The starting design was an 85-residue minibinder, mostly helical, that laid a short N-terminal strand along an exposed strand of its target, an IPT/TIG domain-containing protein from Actinomycetes. All structures and effects on binding described here came from computational prediction, with no laboratory measurement.

Target sequence: MPSTGSSAGGDTVLLVGSGLTGATAVAFGLNPATSFSVVSDNLITAVSPAGTGTVTVNATTPAGVSNSLTYTYL

Starting design: DLFIFSLSPDQLKEMAKIADKAERGEDFEEELRELFKSNPEMEKAVLKYIPVDSEDFKTMLRLAKTRHEEVEREREREREREREQ

In silico complex, binder last:
């Protein structure tokens, strides 16, 4: 099931993986997350920005830009 | 590789229940199983990267509980505005 959220933004979104320490950005397409917090090397919490359609989500880490994830606005 | 998942108000509420049980030292296996059934991508991500006995798991639960409380406060404020009309 792909991740989805409100077009108004403000949804809690979790990014789980590895190598997240020191992440500097989380972007939903062209829009930065309203906020994000690097909880650990394995977990980022983010608040979605407003948007429409289906976008890619990427984290920018010291190792580079992450793989693209799919997020669909409702 | 990263996993992404959003949490519905119901999933936040369920995570808050698990957080409360964990703080009290109570068994939460059934509740966790129910949560994973509702969000299989979360199960895959957690099992691979965030062991349930880790500090990261405890932190995730606390963040979900905080967000659940925020959602409940917003719903109560909306109900109050409706009553005042």
């Amino acid at each position: 099931m792909p991740s989805t959220g409100s077009s108004a933004g403000g949804d809690t979104v979790l990014l789980v993986g590895s190598g997240l320490t020191g992440a500097t950005a989380v972007a939903f397409g062209l829009n930065p997350a309203t906020s994000f917090s690097v909880v650990s090397d394995n977990l980022i919490t983010a608040v979605s920005p407003a948007g429409t359609g289906t976008v890619t989500v990427n984290a920018t880490t010291p190792a580079g830009v992450s793989n693209s994830l799919t997020y669909t606005y409702l | 590789d990263l996993f992404i998942f959003s949490l519905s108000p119901d999933q936040l509420k369920e995570m808050a229940k698990i957080a409360d049980k964990a703080e009290r030292g109570e068994d939460f296996e059934e509740e966790l199983r129910e949560l994973f059934k509702s969000n299989p991508e979360m199960e895959k991500a957690v099992l691979k990267y965030i062991p349930v006995d880790s500090e990261d798991f405890k932190t995730m639960l606390r963040l979900a509980k905080t967000r659940h409380e925020e959602v409940e406060r917003e719903r109560e404020r909306e109900r109050e505005r409706e009553r005042e009309q």

Binder F3, F5 and L7 paired backbone to backbone with target V16, L14 and T12. On one side of that pairing, binder L2 and I4 lay against a hydrophobic patch around target L69. On the other, the binder's third and fourth helices and the loop between them covered target L14, V16, V39 and L43. Each round's substitutions were made on the template, meaning the best design so far.

Round 1 tried F3L + F5D. Both phenylalanines belonged to the paired strand, and F5 also rested on target L14 and V16. Were the binder to take on this pair, the predicted result would be a large loss of binding, so it was dropped. No reliable bound structure emerged. A charged aspartate on a hydrophobic surface was a plausible cause, though F3L was not tested separately.

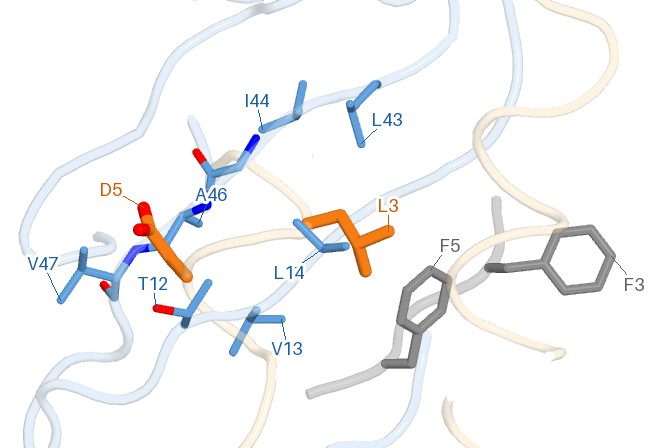
F3L + F5D laid onto the template's pose near target T12, L14 and L43, with old side chains gray, new ones orange and target residues blue. Dashes in these pictures mark polar contacts in a single prediction; the text goes by what most predictions agree on, which may be fewer bonds.

Round 2 tried F5L alone, replacing the ring over target L14 and V16. In terms of predicted binding, it was neither a gain nor a loss, and the template stayed. Leucine kept the backbone bond to target L14 and the packing on V16, but no longer packed against L14. An aromatic ring appeared dispensable here.

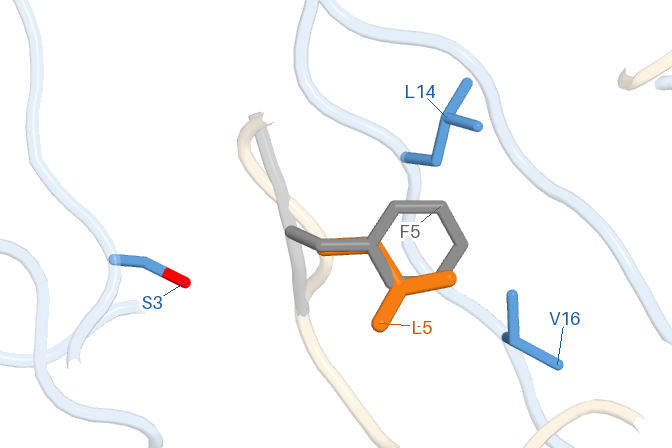
F5L beside target S3, L14 and V16.

Round 3 tried L2F + I4L. Binder L2 touched target G17, L20, S66 and L69, while I4 touched S3, V13, L15, V57 and L69. Relative to the template, the variant was expected to bind about the same, and it was not kept. F2 reached target S18 but lost the backbone hydrogen bond to N67, and L4 added target Y71. Binder Y49 left target S18 and N42. These gains and losses may have cancelled.

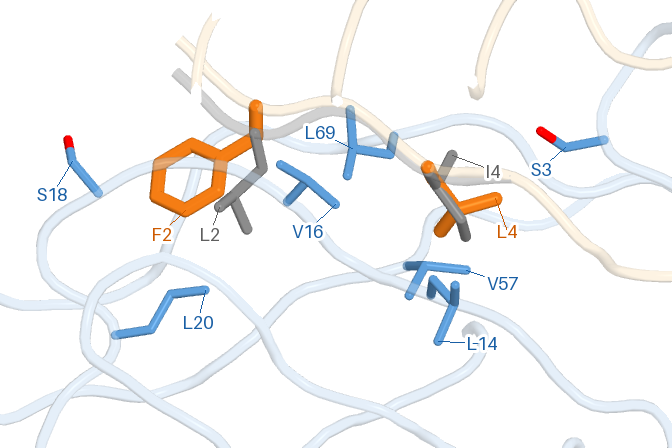
L2F + I4L among target S18, L20, V57 and L69.

Round 4 tried I4A + F5L + A45Q + D56E. Binder I4 sat in the hydrophobic patch, F5 and A45 met target V16, and D56 hydrogen-bonded to target S40. Versus the template, the variant was modelled to bind about equally well, and it was set aside. A4 packed only against target L69, L5 lost its packing, Q45 grazed V16 and E56 leaned on S40. The strand pairing survived, which may explain why the smaller side chains were tolerated.

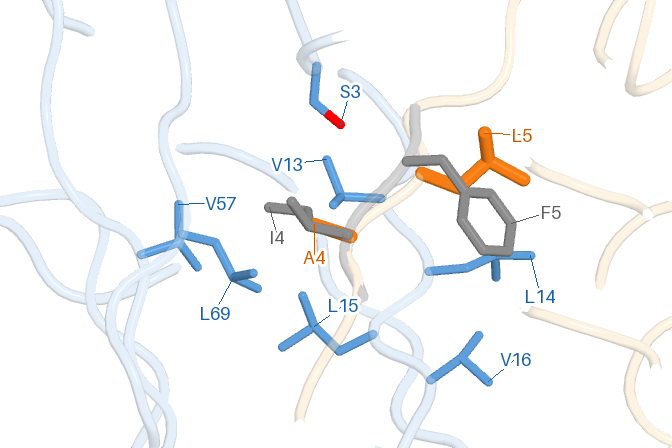
I4A + F5L near target V13, L14, V16 and L69.

Round 5 tried L7R + I50L + M60Y. Binder L7 lay on target L14, I50 on V16 and L43, and M60 on L14 and L43. Computed affinity after these substitutions was reduced, leaving the template in place. The binder could not be placed with confidence. Added charge and bulk may have suited this nonpolar face poorly, but no single substitution could be blamed.

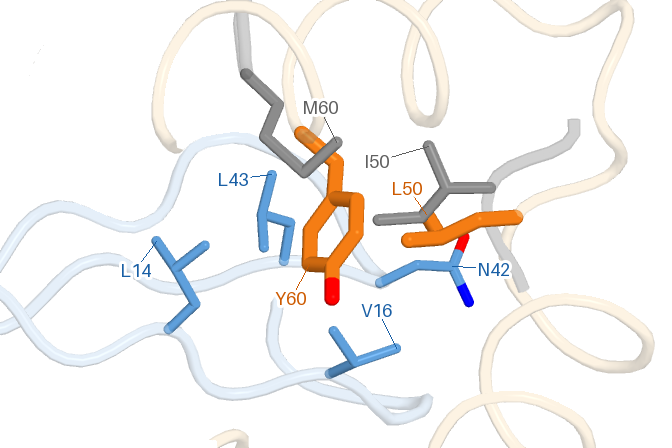
I50L + M60Y near target L14, V16, N42 and L43.

Round 6 tried I4F + Y49L. Binder I4 pointed into the hydrophobic patch, and Y49, on the third helix, covered target V16, G17, S18 and N42. Were the binder to adopt both, the expected result would be weaker binding, so neither was kept. The pose was too uncertain to read contacts from. Phenylalanine may have crowded the patch, or leucine may have been a poor partner for polar target N42.

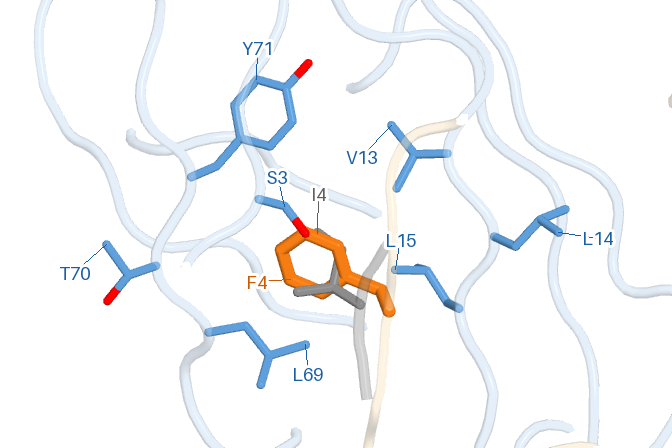
I4F beside target V13, L15, L69 and Y71.

Round 7 tried L2I + I4K + S6N + I50L. Binder L2 and I4 shared the patch around target L69, S6 hydrogen-bonded to target S3 and T4, and I50 touched target V16 and L43. In terms of modelled binding, this was a step backward, and the template stood. No dependable pose was found. The cost of burying lysine among nonpolar residues was one likely contributor.

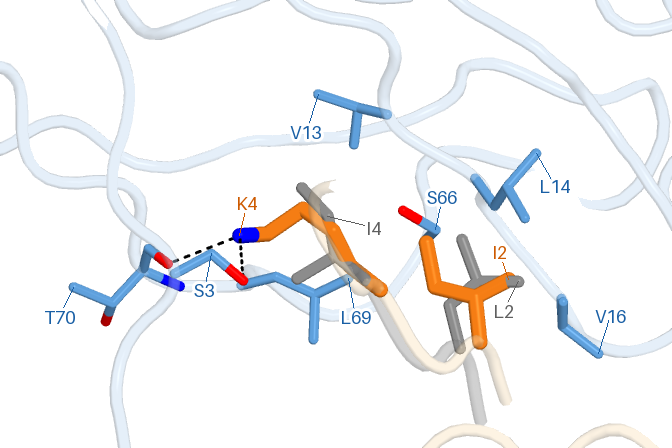
L2I + I4K near target V13, V16, S66 and L69.

Round 8 tried S38E, in a binder loop with no lasting target contact. Relative to the template, it was predicted to bind far better, and it became the new template. E38 made no steady contact either. Elsewhere, binder L7 and L12 gained packing on target T12, and D56 on S40, while binder F5, A45 and Y49 lost packing on target L14, V16 and S18, respectively. The contacts did not explain so large a gain; an indirect effect on the binder's fold was possible.

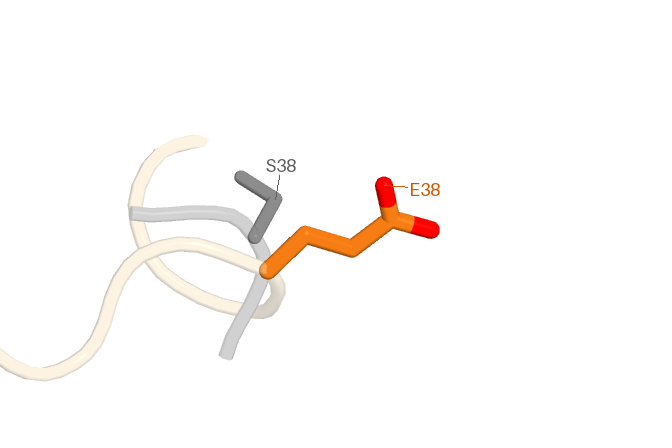
S38E, with no target residue close enough to draw.

Round 9 tried L2V + I4L + S6P + A64L. Binder L2 and I4 lay on the hydrophobic patch, S6 bonded to target S3 and T4, and A64, on the fourth helix, had no steady partner. Versus the template, the variant was computed to bind better, and all four substitutions were carried forward. V2 met target L15 and kept the backbone bond to N67, L4 stayed in the patch, and P6 traded hydrogen bonds for packing on S3. L64 reached target L14 and T45. That added coverage or a stiffer strand end may have helped.

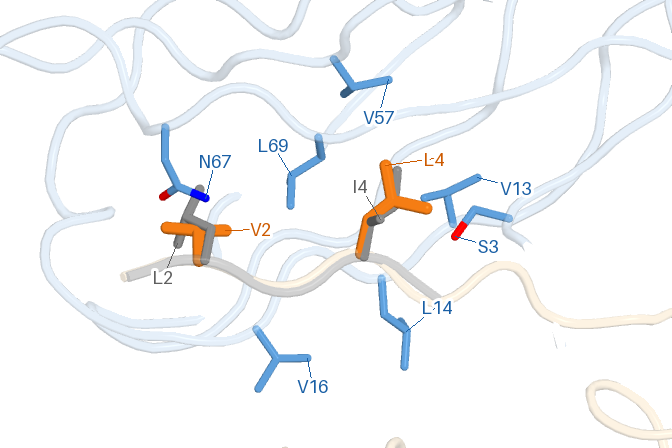
L2V + I4L near target V13, V57, N67 and L69.

Round 10 tried L7A + L12N + E41R + I50V. Binder L7 touched target T12 and L14, L12 touched T12, I50 touched L43, and E41 had no stable contact. Predicted affinity afterward was sharply reduced, and the set was discarded. The complex had no trustworthy pose. Shrinking or polarizing these hydrophobic side chains may have weakened both the interface and the binder's own packing.

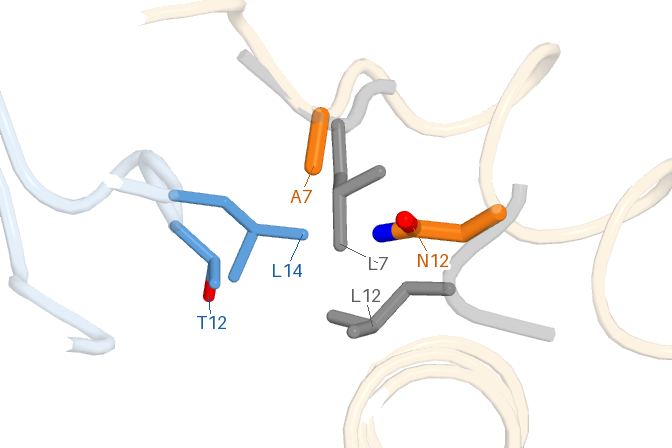
L7A + L12N beside target T12 and L14.

Round 11 tried V2P + E41N + R67E. Binder V2 touched target L15 and bonded to N67, while E41 lacked a steady partner. Binder R67 hydrogen-bonded to target G10 and T12 and lay against V47. Were the binder to take these on, the modelled result would be a large loss of binding, so the template stayed. P2 touched target L69 but lost the N67 bond, N41 remained unengaged, and E67 only brushed the surface. Lost hydrogen-bond donors were a plausible reason, since proline has no backbone NH and glutamate cannot donate as arginine does.

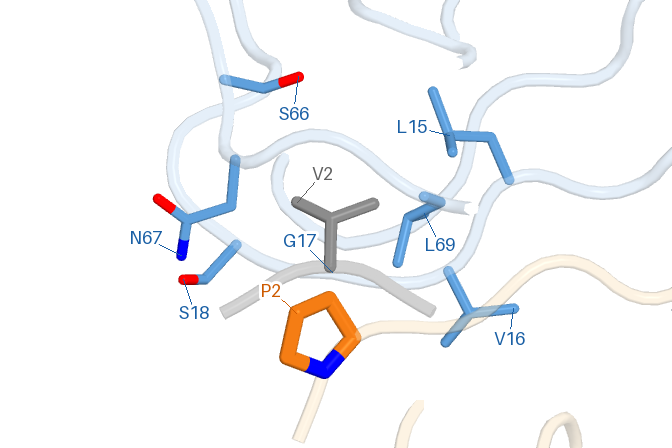
V2P near target L15, N67 and L69.

Round 12 tried L35V + Y49Q. Binder L35, on the second helix, had no regular target contact, and Y49 lay over target V16, G17 and N42. In terms of predicted binding, the pair was an improvement, and it entered the template. Q49 hydrogen-bonded to target N42, while V35 stayed off the interface. Binder L63 gained target S37, and L64 left L14. The amide pairing with N42 was an attractive explanation, although an internal effect of L35V could not be excluded.

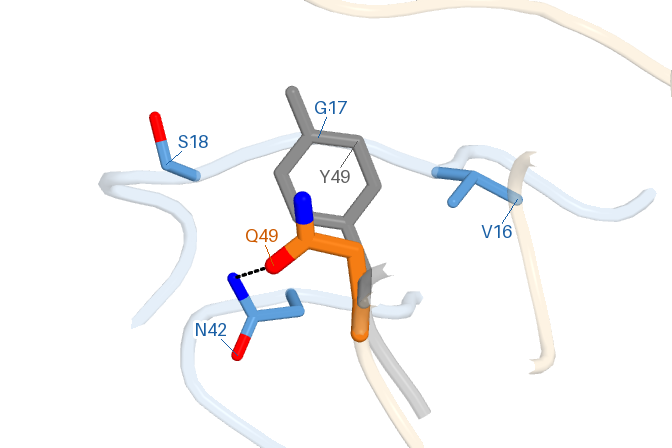
Y49Q beside target V16, G17, S18 and N42.

Round 13 tried D1I + V2N + L7H + D56Y. Binder D1 skimmed the target around G17, V2 met L15 and N67, L7 met T12 and L14, and D56 rested on S40. Relative to the template, the variant was expected to bind far worse, and it was dropped. Its placement was uncertain. Polar residues at binder positions 2 and 7 may have loosened both ends of the paired strand.

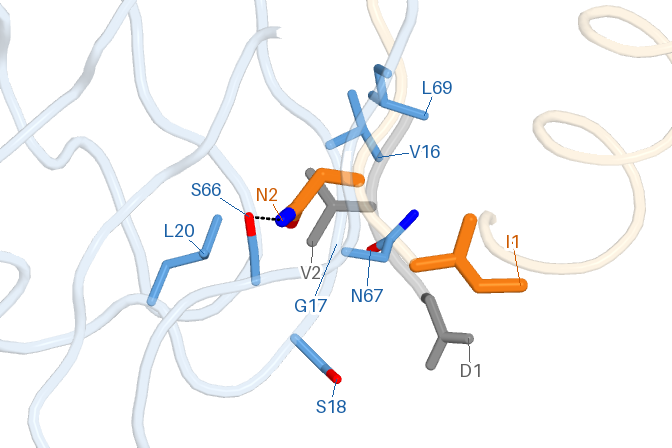
D1I + V2N near target V16, G17, S18 and N67.

Round 14 tried F3H + P9Y + D56A. Binder F3 paired with target V16 through its backbone, P9 on the first helix had no steady contact, and D56 touched target S40. Versus the template, the variant was predicted to bind better, and all three were kept. H3 preserved the pairing, Y9 found no lasting partner, and A56 only grazed target V39 and S40. Binder R67 lost its bond to target T12. These contacts did not account for the gain.

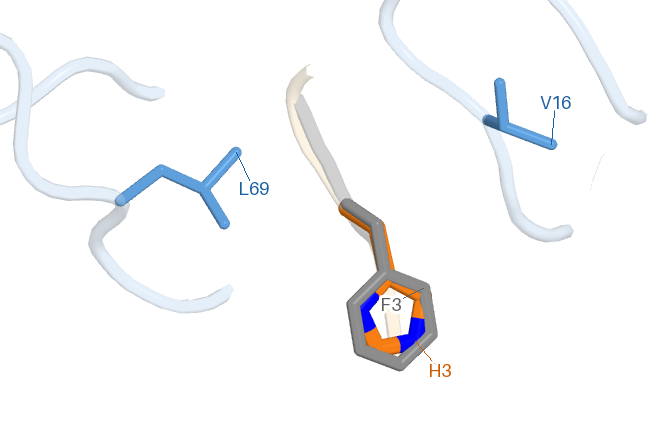
F3H with target V16 and L69.

Round 15 tried V2S + F5L + V46F + R67L. Binder V2 touched target L15 and L69, F5 lay on V16, V46 brushed L14 and V16, and R67 engaged G10 and V47. Computed affinity afterward was greatly reduced, and the template was retained. No convincing pose emerged. Since F5L alone had been neutral earlier, suspicion fell on lost packing at position 2, crowding at 46 or the missing arginine hydrogen bond.

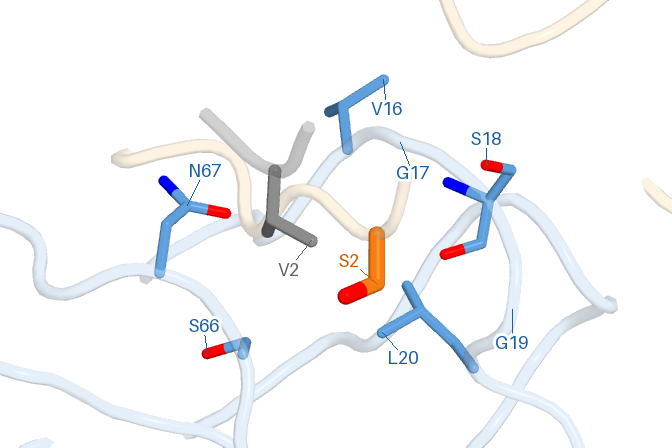
V2S laid onto the template's pose near target G17, L20, S66 and N67.

Round 16 tried L7I + Q49R. Binder L7 paired with target T12 and packed against T12 and L14, while Q49 bonded to target N42. Were the binder to accept both, the predicted result would be much weaker binding, so they were not kept. I7 lost the backbone pairing and touched target V16 instead, and R49 formed a salt bridge with target D41. This suggested that the binder had shifted along the target strand, at a cost the salt bridge did not repay.

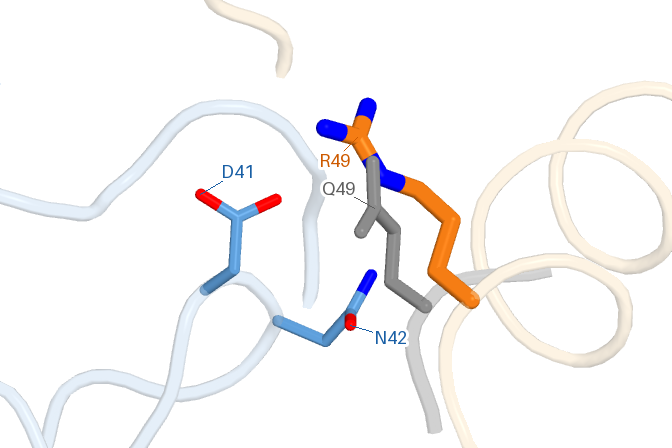
Q49R beside target D41 and N42, with the old binder laid onto the new pose.

The best design overall came from round 14 and carried L2V + F3H + I4L + S6P + P9Y + L35V + S38E + Y49Q + D56A + A64L. It was predicted to bind far better than the start, with a confidently modelled interface.

Final design: DVHLFPLSYDQLKEMAKIADKAERGEDFEEELREVFKENPEMEKAVLKQIPVDSEAFKTMLRLLKTRHEEVEREREREREREREQ

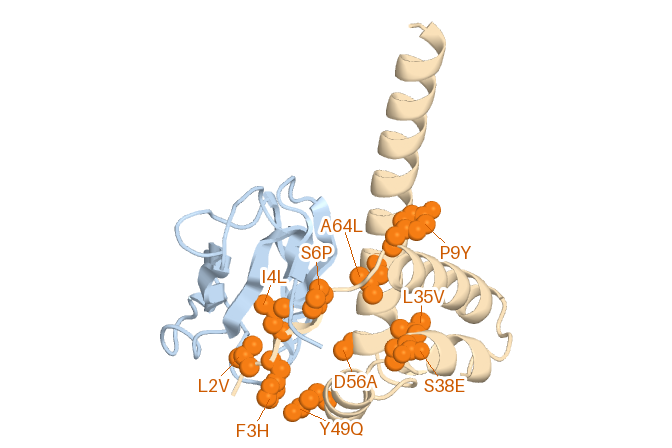
The whole final complex, with the target pale blue, the binder pale orange and side chains that differ from the start as orange spheres.

The predictions favored a binder strand whose positions 3, 5 and 7 paired with target V16, L14 and T12, supported by nonpolar side chains. Valine at binder position 2 and leucine at 4 suited the patch around target L15 and L69, although alanine at 4 was tolerated in one combination. Position 5 accepted phenylalanine or leucine, and position 7 did best as leucine. Beyond the strand, the favored binder set A45 against target V16, I50 and M60 against L43, and T59 against V39. At the edges, binder Q49 hydrogen-bonded to target N42 and R67 to the backbone of target G10. Glutamate at binder position 38, outside the interface, gave the only predicted gain traceable to a single substitution.

The predictions disfavored variants with charge at binder position 4 or 5, phenylalanine at 4, proline or a polar residue at 2, or replacements for L7, I50 or R67. Each of those changes came with others, so they were grounds for caution rather than isolated causes.